# Mutations in a minibinder against prefoldin subunit 6

A binding site built from helices poses a problem of mixed chemistry. On prefoldin subunit 6 from Bursaphelenchus, leucine, phenylalanine and valine side chains lie among arginines, glutamates and glutamines, so a binder must cover nonpolar surface while accommodating the polar groups beside it. The binder here has 64 residues and meets the target with its second and third helices. All structures and binding effects described below are predictions from computation, not measurements.

Target sequence: MSEVQEFEAKLRKAFHDLALKTSQTNDQLEEVRYTKNLMEQNIKVAEIAKEEVGKLEPERDVYHSIGRIFVYRKHDEEINDQQKDIENYKKKIEDLEKQKEYLTKSLNDAQTNLREMVQQSRTEKA

Starting binder sequence: SAEEVREELQEAVEEALEEGTPEDAFDKLLEMREKMKESGELTEEILEVFYDFIIELVDMFVGQ

This is the structural model for those sequences.
Amino acid sequence: MSEVQEFEAKLRKAFHDLALKTSQTNDQLEEVRYTKNLMEQNIKVAEIAKEEVGKLEPERDVYHSIGRIFVYRKHDEEINDQQKDIENYKKKIEDLEKQKEYLTKSLNDAQTNLREMVQQSRTEKA
Amino acid sequence: SAEEVREELQEAVEEALEEGTPEDAFDKLLEMREKMKESGELTEEILEVFYDFIIELVDMFVGQ
Repeated sequence: MSEVQEFEAKLRKAFHDLALKTSQTNDQLEEVRYTKNLMEQNIKVAEIAKEEVGKLEPERDVYHSIGRIFVYRKHDEEINDQQKDIENYKKKIEDLEKQKEYLTKSLNDAQTNLREMVQQSRTEKA
Repeated sequence: SAEEVREELQEAVEEALEEGTPEDAFDKLLEMREKMKESGELTEEILEVFYDFIIELVDMFVGQ
């Protein structure tokens, strides 16, 4: 009797824990998706800015706003800064993809563990 | 009979899922199992039916 009651309590706890983990993991995955989309937008904006500066003659300087004033920047410096930003955004996207894979696997593993717990109980009763 | 219990559990699970979550349906299954255990009606055949539904609910959490 107490073994059956102990198993039922463990199963109920495991089911509750899976439900909580699923909710938390889905929230985290949504945050990953949102941040990835933001990084992709930032890349598009940086690529457009790079293209527009590239249409200017190489000797032309570009102005960069800092607060109330425009500051002089060399054509090469602006293009290099935009390219560096793009590379940083791409690295963040790569890290976010790894995080997504980890979260997905962790949730699938938790579900598999609960399924195996239930299956083991059936086998031992047979 | 185990077939009658399966039909009753199917209806209860579908109702609980329609208005709630897989966890709500799991709670309902445990409630029904406990009632049948207390009344002495919980045979091994009927217990297998409960396990079938429990596994089905576990599969729903990740998929949707």

Each design mutates the running best, initially the starting binder, and is compared with it. Residues belong to the binder unless assigned to the target.

## K37->R

K37, on helix 2, only grazes target V4 and Q5. Replacing it with arginine is predicted to be tolerated, and the running best is unchanged. R37 makes no lasting contact, suggesting that this position lies at the margin of the site.

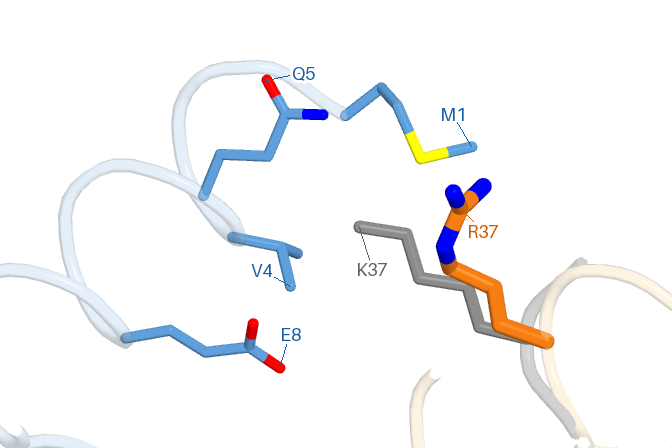
K37->R is shown near target M1, V4, Q5 and E8, with the old side chain gray, the new one orange and target residues blue. In every panel, a dashed line is a polar contact in that particular model; the description keeps to bonds found in a majority of the models.

## Y51->E

The ring of Y51, on helix 3, rests against target F7 and R122. Glutamate here is predicted to be damaging and is not kept. The mutant cannot be placed confidently on the target, so its contacts are unknown. A small, charged side chain probably cannot replace the ring's packing, even with an arginine nearby.

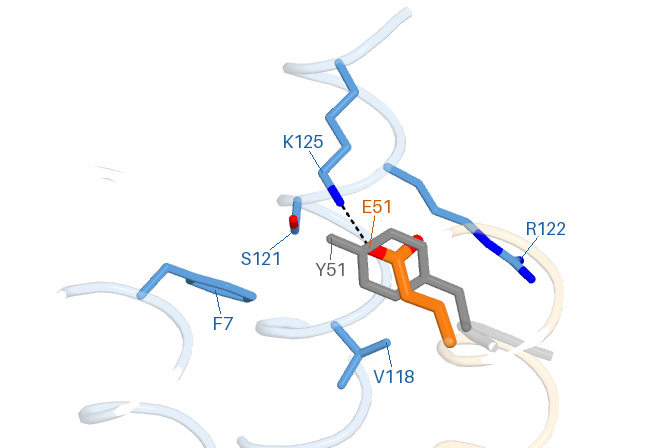
Y51->E is shown with target F7, V118, S121, R122 and K125.

## F61->V

Near the end of helix 3, F61 packs against target F15, L18 and A19. The mutation to valine is predicted to be advantageous and becomes the running best.

V61 reaches the same residues with less bulk, and V62 gains contact with target L18. Backbone hydrogen bonds from V58 and D59 to target Q111 give way to a side-chain bond from D59, while I54 loses target V118. The smaller side chain may let the helix end settle more comfortably.

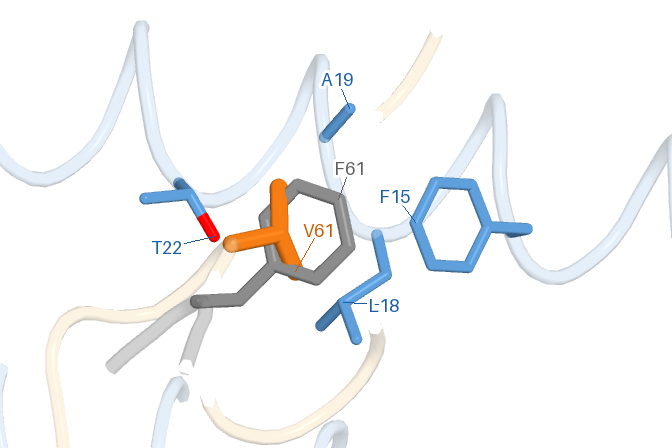
F61->V is shown with target F15, L18, A19 and T22.

## D59->E

D59, on helix 3, forms a hydrogen bond with target Q111 and a salt bridge with target R115. Lengthening it to glutamate is predicted to be tolerated, and aspartate stays. E59 preserves both interactions, so either acid appears able to reach these flexible partners. Modest contact gains at I54, I55 and V58 bring no clear benefit.

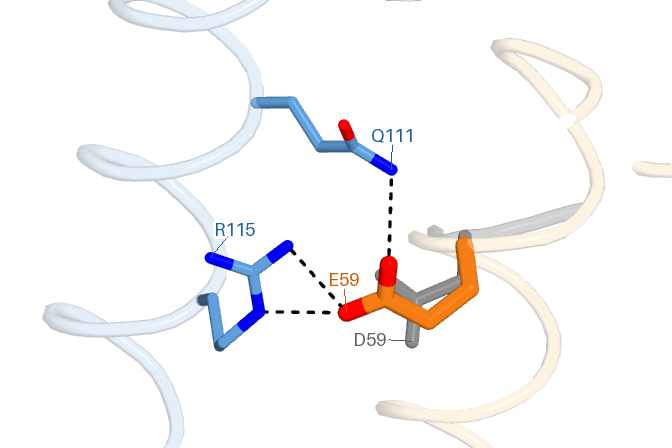
D59->E is shown with target Q111 and R115.

## D27->L

On helix 2, D27 forms a salt bridge with target R12. Leucine is predicted to be tolerated but is not adopted. L27 packs against the same arginine, whose aliphatic stem may offer enough contact to offset the lost charge pair. Elsewhere, Y51 trades target F7 for target S121.

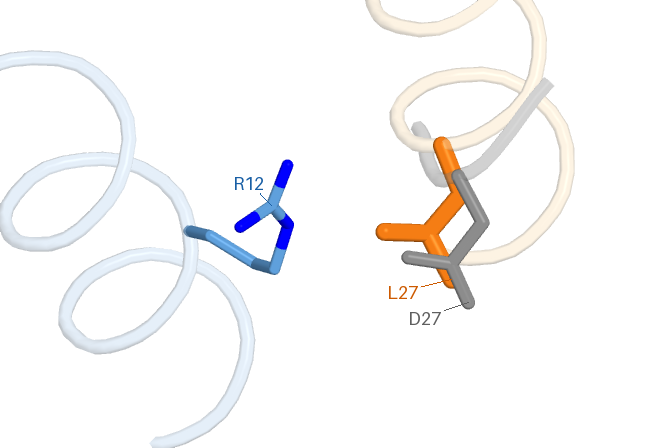
D27->L is shown with target R12.

## L57->N

L57, on helix 3, lies against the ring of target F15. Asparagine is predicted to be severely damaging, so leucine remains. No reliable bound arrangement emerges. A plausible cause is that the amide lacks hydrogen-bond partners in this nonpolar setting, and asparagine also favors helices less than leucine does.

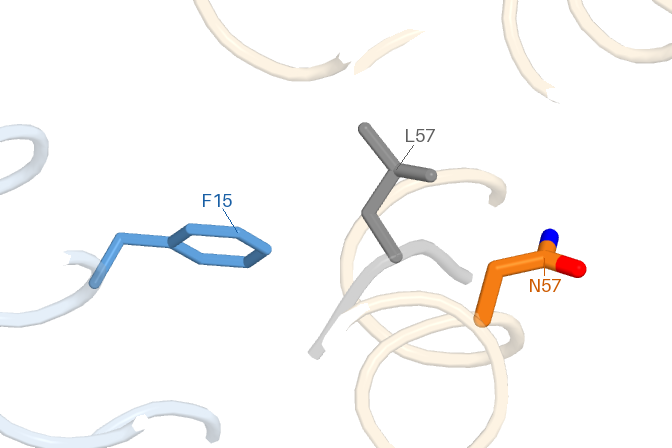
L57->N is shown with target F15.

## F26->M

F26 projects from helix 2 onto target L11, R12 and F15. Methionine in its place is predicted to be strongly advantageous, and this design becomes the running best.

M26 keeps target L11 and F15 but leaves target R12. New packing appears between P22 and target F15, L30 and target L11, and E48 and target R122, although R33 no longer packs on target E8. A flexible nonpolar chain probably fits where the rigid ring was awkward, letting its neighbors approach.

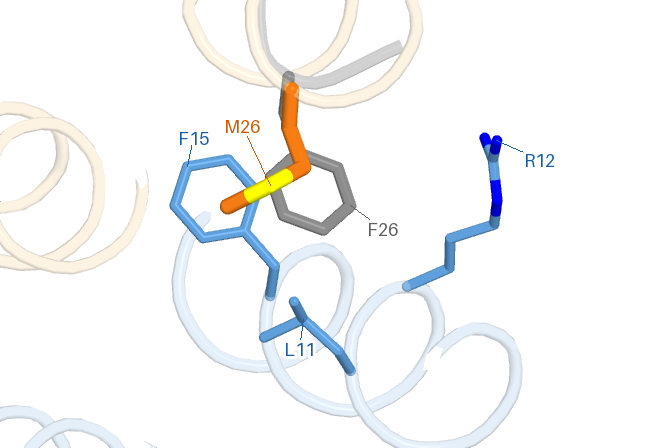
F26->M is shown with target L11, R12 and F15.

## L47->E

L47, on helix 3, has no persistent contact with the target. Glutamate is predicted to be tolerated, leaving the running best in place. E47 forms a salt bridge with target K125, but such a pair may gain little if it is exposed to water. R33 also comes near that lysine, and the like charges could offset any benefit.

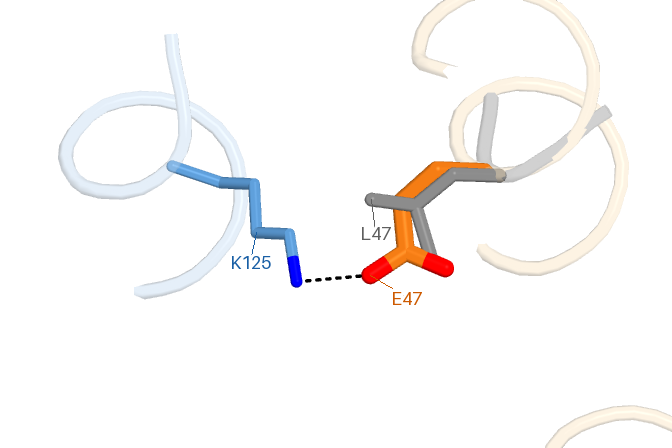
L47->E is shown with target K125.

## E48->Q

E48, on helix 3, engages target R122 through a salt bridge, packing and a backbone hydrogen bond. The neutral amide is predicted to be tolerated and is not carried forward. Q48 retains the backbone bond and makes a side-chain hydrogen bond to the arginine. The charge may be dispensable because D52 also pairs with target R122.

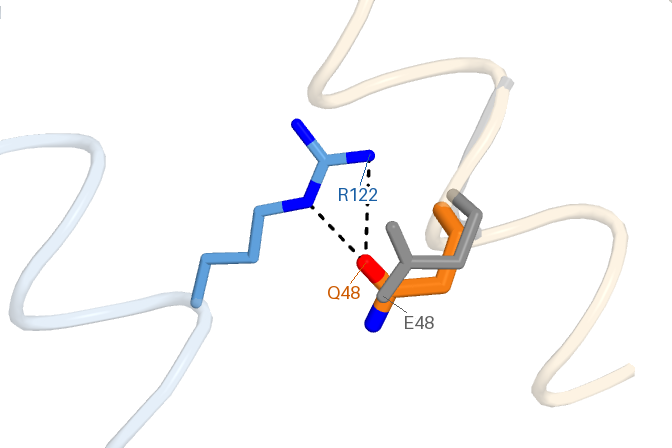
E48->Q is shown with target R122.

## E23->S

E23, on helix 2, packs against target F15, H16 and A19 and hydrogen-bonds to the histidine. Shortening it to serine is predicted to be tolerated, and glutamate is retained. S23 scarcely reaches these residues, which suggests that the glutamate's contacts contribute little on balance.

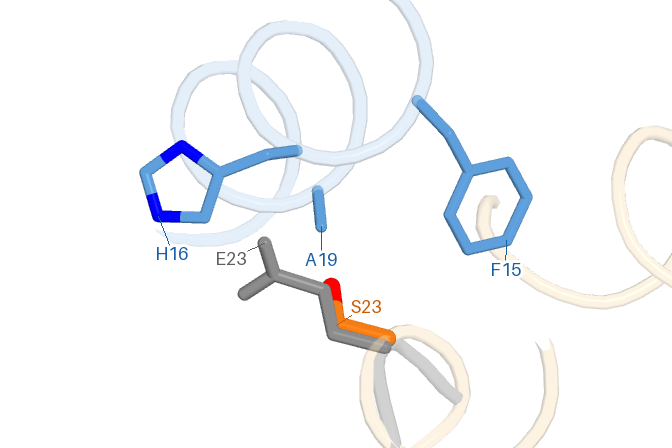
E23->S is shown with target F15, H16 and A19.

## R33->A

R33, on helix 2, forms a salt bridge with target E8. Truncation to alanine is predicted to be tolerated, with no change to the running best. A33 has no stable contact, while K37 now packs on target V4. The salt bridge seems to be optional.

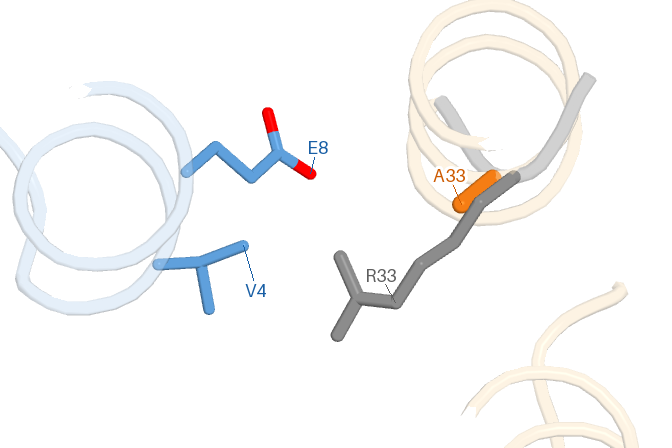
R33->A is shown with target V4 and E8.

## K37->E

In the running best, K37 just brushes target V4. Reversing its charge is predicted to be tolerated, and lysine stays. E37 touches the valine just as lightly. Together with the arginine variant, this implies little charge preference at this end of helix 2.

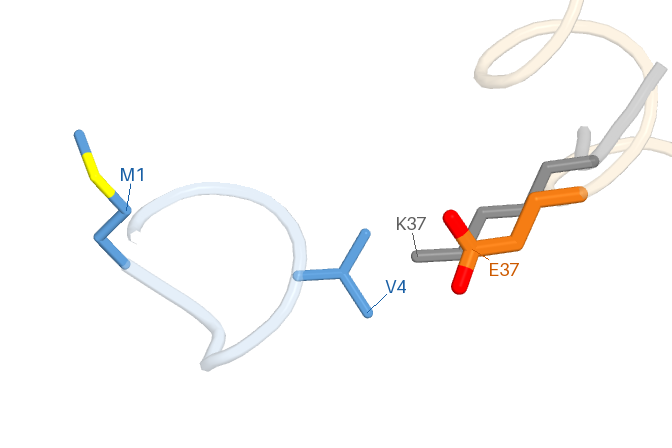
K37->E is shown with target M1 and V4.

## L30->Q

L30, on helix 2, packs against target E8, L11 and R12. Glutamine is predicted to be tolerated but does not displace the running best. Q30 packs against target R12 and hydrogen-bonds to it, while both it and M26 lose target L11. The new polar interaction may compensate for the reduced nonpolar contact.

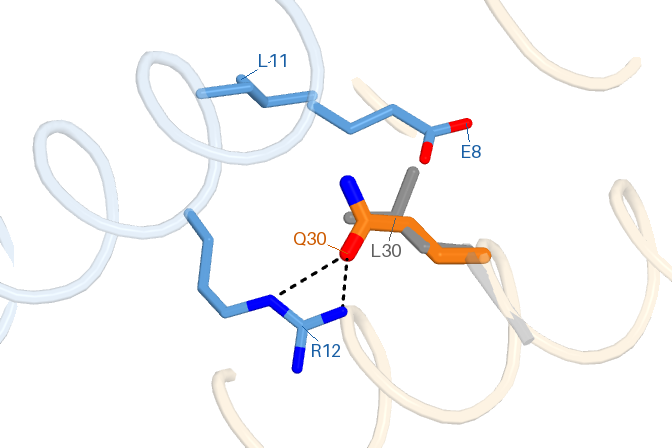
L30->Q is shown with target E8, L11 and R12.

## R33->M

This mutation replaces R33, the salt-bridge partner of target E8, with a long, uncharged side chain. It is predicted to be tolerated, and arginine remains. M33 only skims the glutamate. As with alanine, losing the charge pair has no evident cost, consistent with a peripheral role.

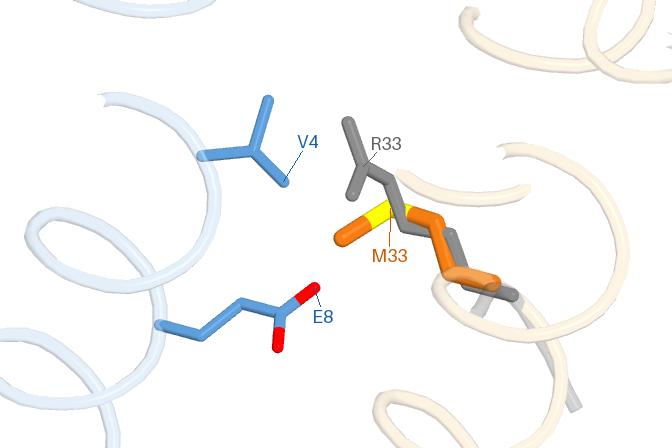
R33->M is shown with target V4 and E8.

## I55->Q

I55, on helix 3, contacts target R115, V118 and Q119. The design with glutamine is predicted to be tolerated and is set aside. Q55 still packs on target V118 and hydrogen-bonds to target Q119, although Y51 loses target F7. The position appears to straddle nonpolar and polar surface, which would suit either side chain.

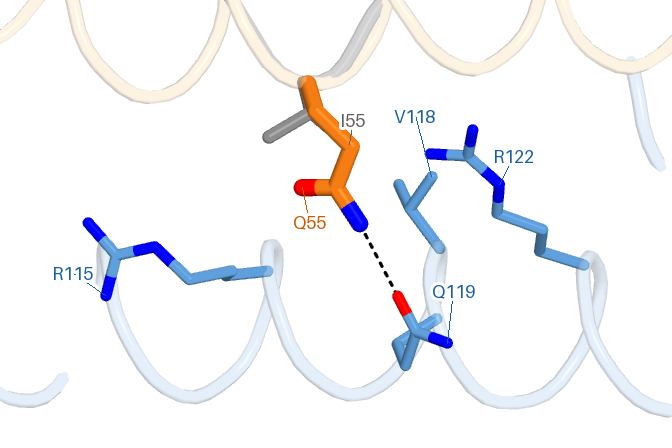
I55->Q is shown with target R115, V118, Q119 and R122.

## V58->I

V58, on helix 3, packs against target F15, L114 and R115. Isoleucine is predicted to be advantageous and is carried forward in the new running best.

I58 contacts target F15 and L114 but no longer target R115. L47 gains packing on target K125, and D59 loses a backbone hydrogen bond to target Q111. The extra carbon may fill the space between the two nonpolar residues more completely, though the contacts alone do not establish this.

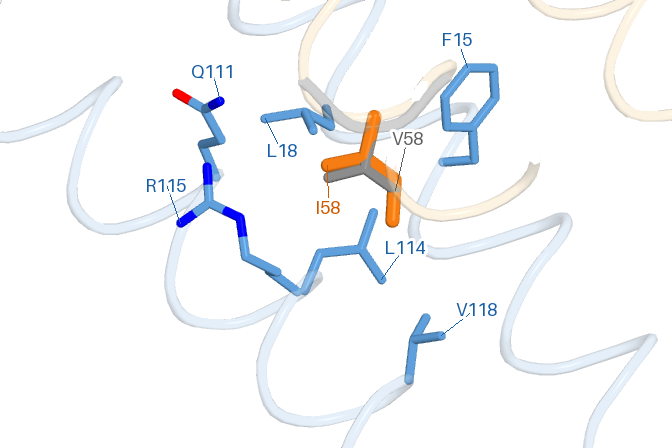
V58->I is shown with target F15, L18, Q111, L114, R115 and V118.

## D27->E

D27 still pairs with target R12 in the running best. The longer acid is predicted to be tolerated, and aspartate is kept. E27 makes the same salt bridge. Since leucine also serves here, the arginine seems to accept varied neighbors.

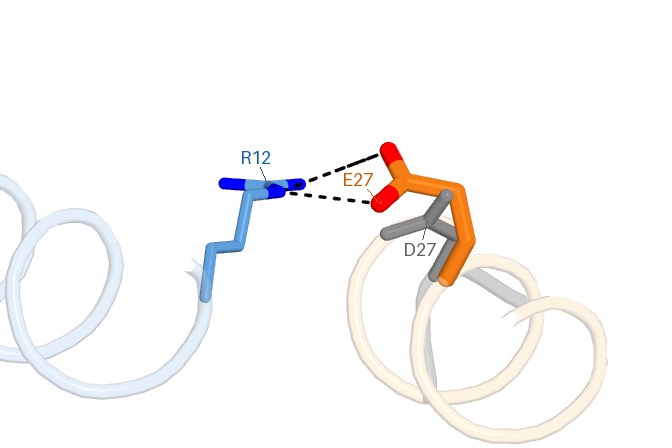
D27->E is shown with target R12.

## L57->A

Here L57, which packs on target F15, is cut back to a methyl group. The mutation is predicted to be damaging and is discarded. A57 still touches the ring, but L30 loses target L11 and L47 loses target K125. Alanine is nonpolar and favors helices, so this result and the asparagine result together suggest a need for nonpolar bulk, perhaps also to support the binder's own fold.

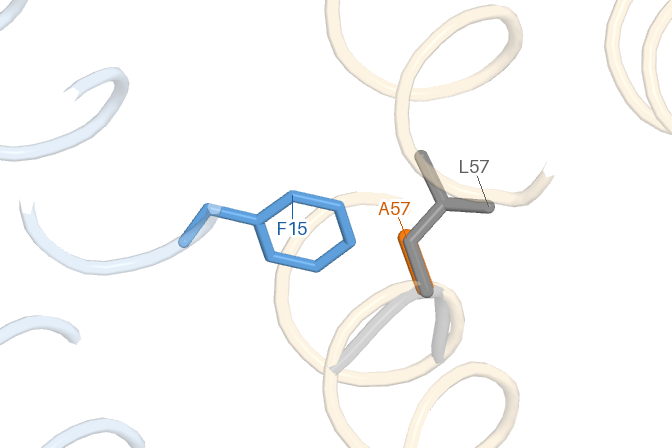
L57->A is shown with target F15.

## L47->E

With I58 present, L47 packs against target K125. Glutamate in this setting is predicted to be tolerated, and the running best stands. E47 makes only glancing contact with the lysine, without the earlier salt bridge. Neither packing nor charge pairing appears to matter much here.

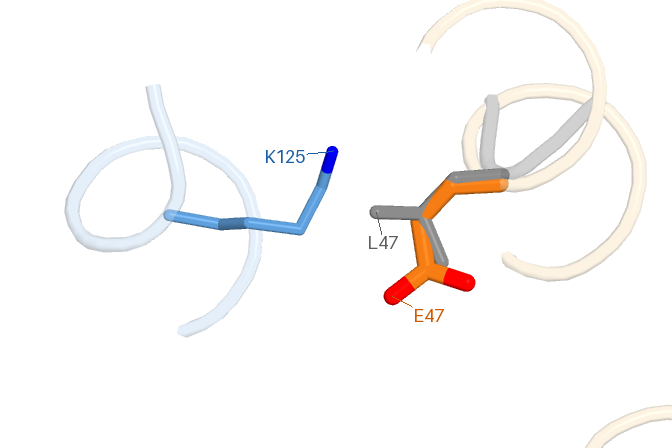
L47->E is shown with target K125.

## The best design

The best design carries F26->M + V58->I + F61->V. It is predicted to bind far better than the starting binder, and its interface is modelled with confidence.

Final binder sequence: SAEEVREELQEAVEEALEEGTPEDAMDKLLEMREKMKESGELTEEILEVFYDFIIELIDMVVGQ

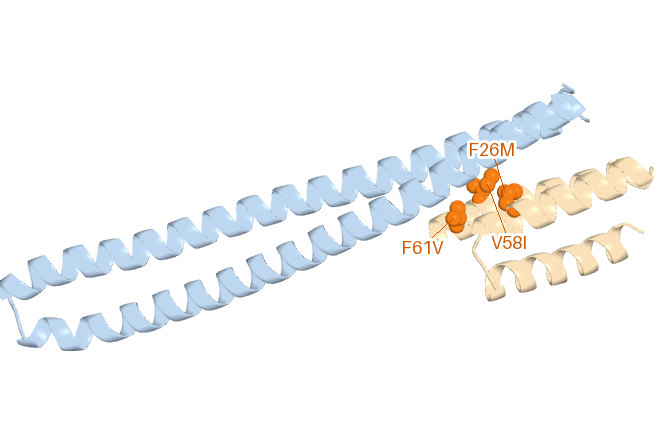
The whole complex is shown with the target pale blue, the binder pale orange and the side chains that differ from the start as orange spheres.

## What the target wants from a binder

The predictions favor well-fitted aliphatic side chains around target F15 and its neighbors L11, L18, A19 and L114. Binder positions 26, 57, 58 and 61 all touch target F15 and appear to carry the interface. The preferred residues are flexible methionine at 26, leucine at 57, isoleucine at 58 and compact valine at 61. Size needs to be judged at each position, since replacing rings helps at 26 and 61, whereas slight enlargement helps at 58. Tyrosine at 51 provides another likely anchor against target F7, V118 and R122. I54 and V62 extend the nonpolar contact but were not varied.

The surrounding positions are more permissive in the predictions. Glutamine is accepted at 30, 48 and 55, either acid at 59, and changes of charge or size at 23, 27, 33, 37 and 47. These mutations were made singly, so their combinations may behave differently.

The predictions argue against a small or polar residue at 57, an acid in place of the ring at 51, and phenylalanine at 26 or 61. They also give little reason to pursue extra salt bridges at the rim, since every predicted gain comes from refitting a nonpolar side chain against target F15.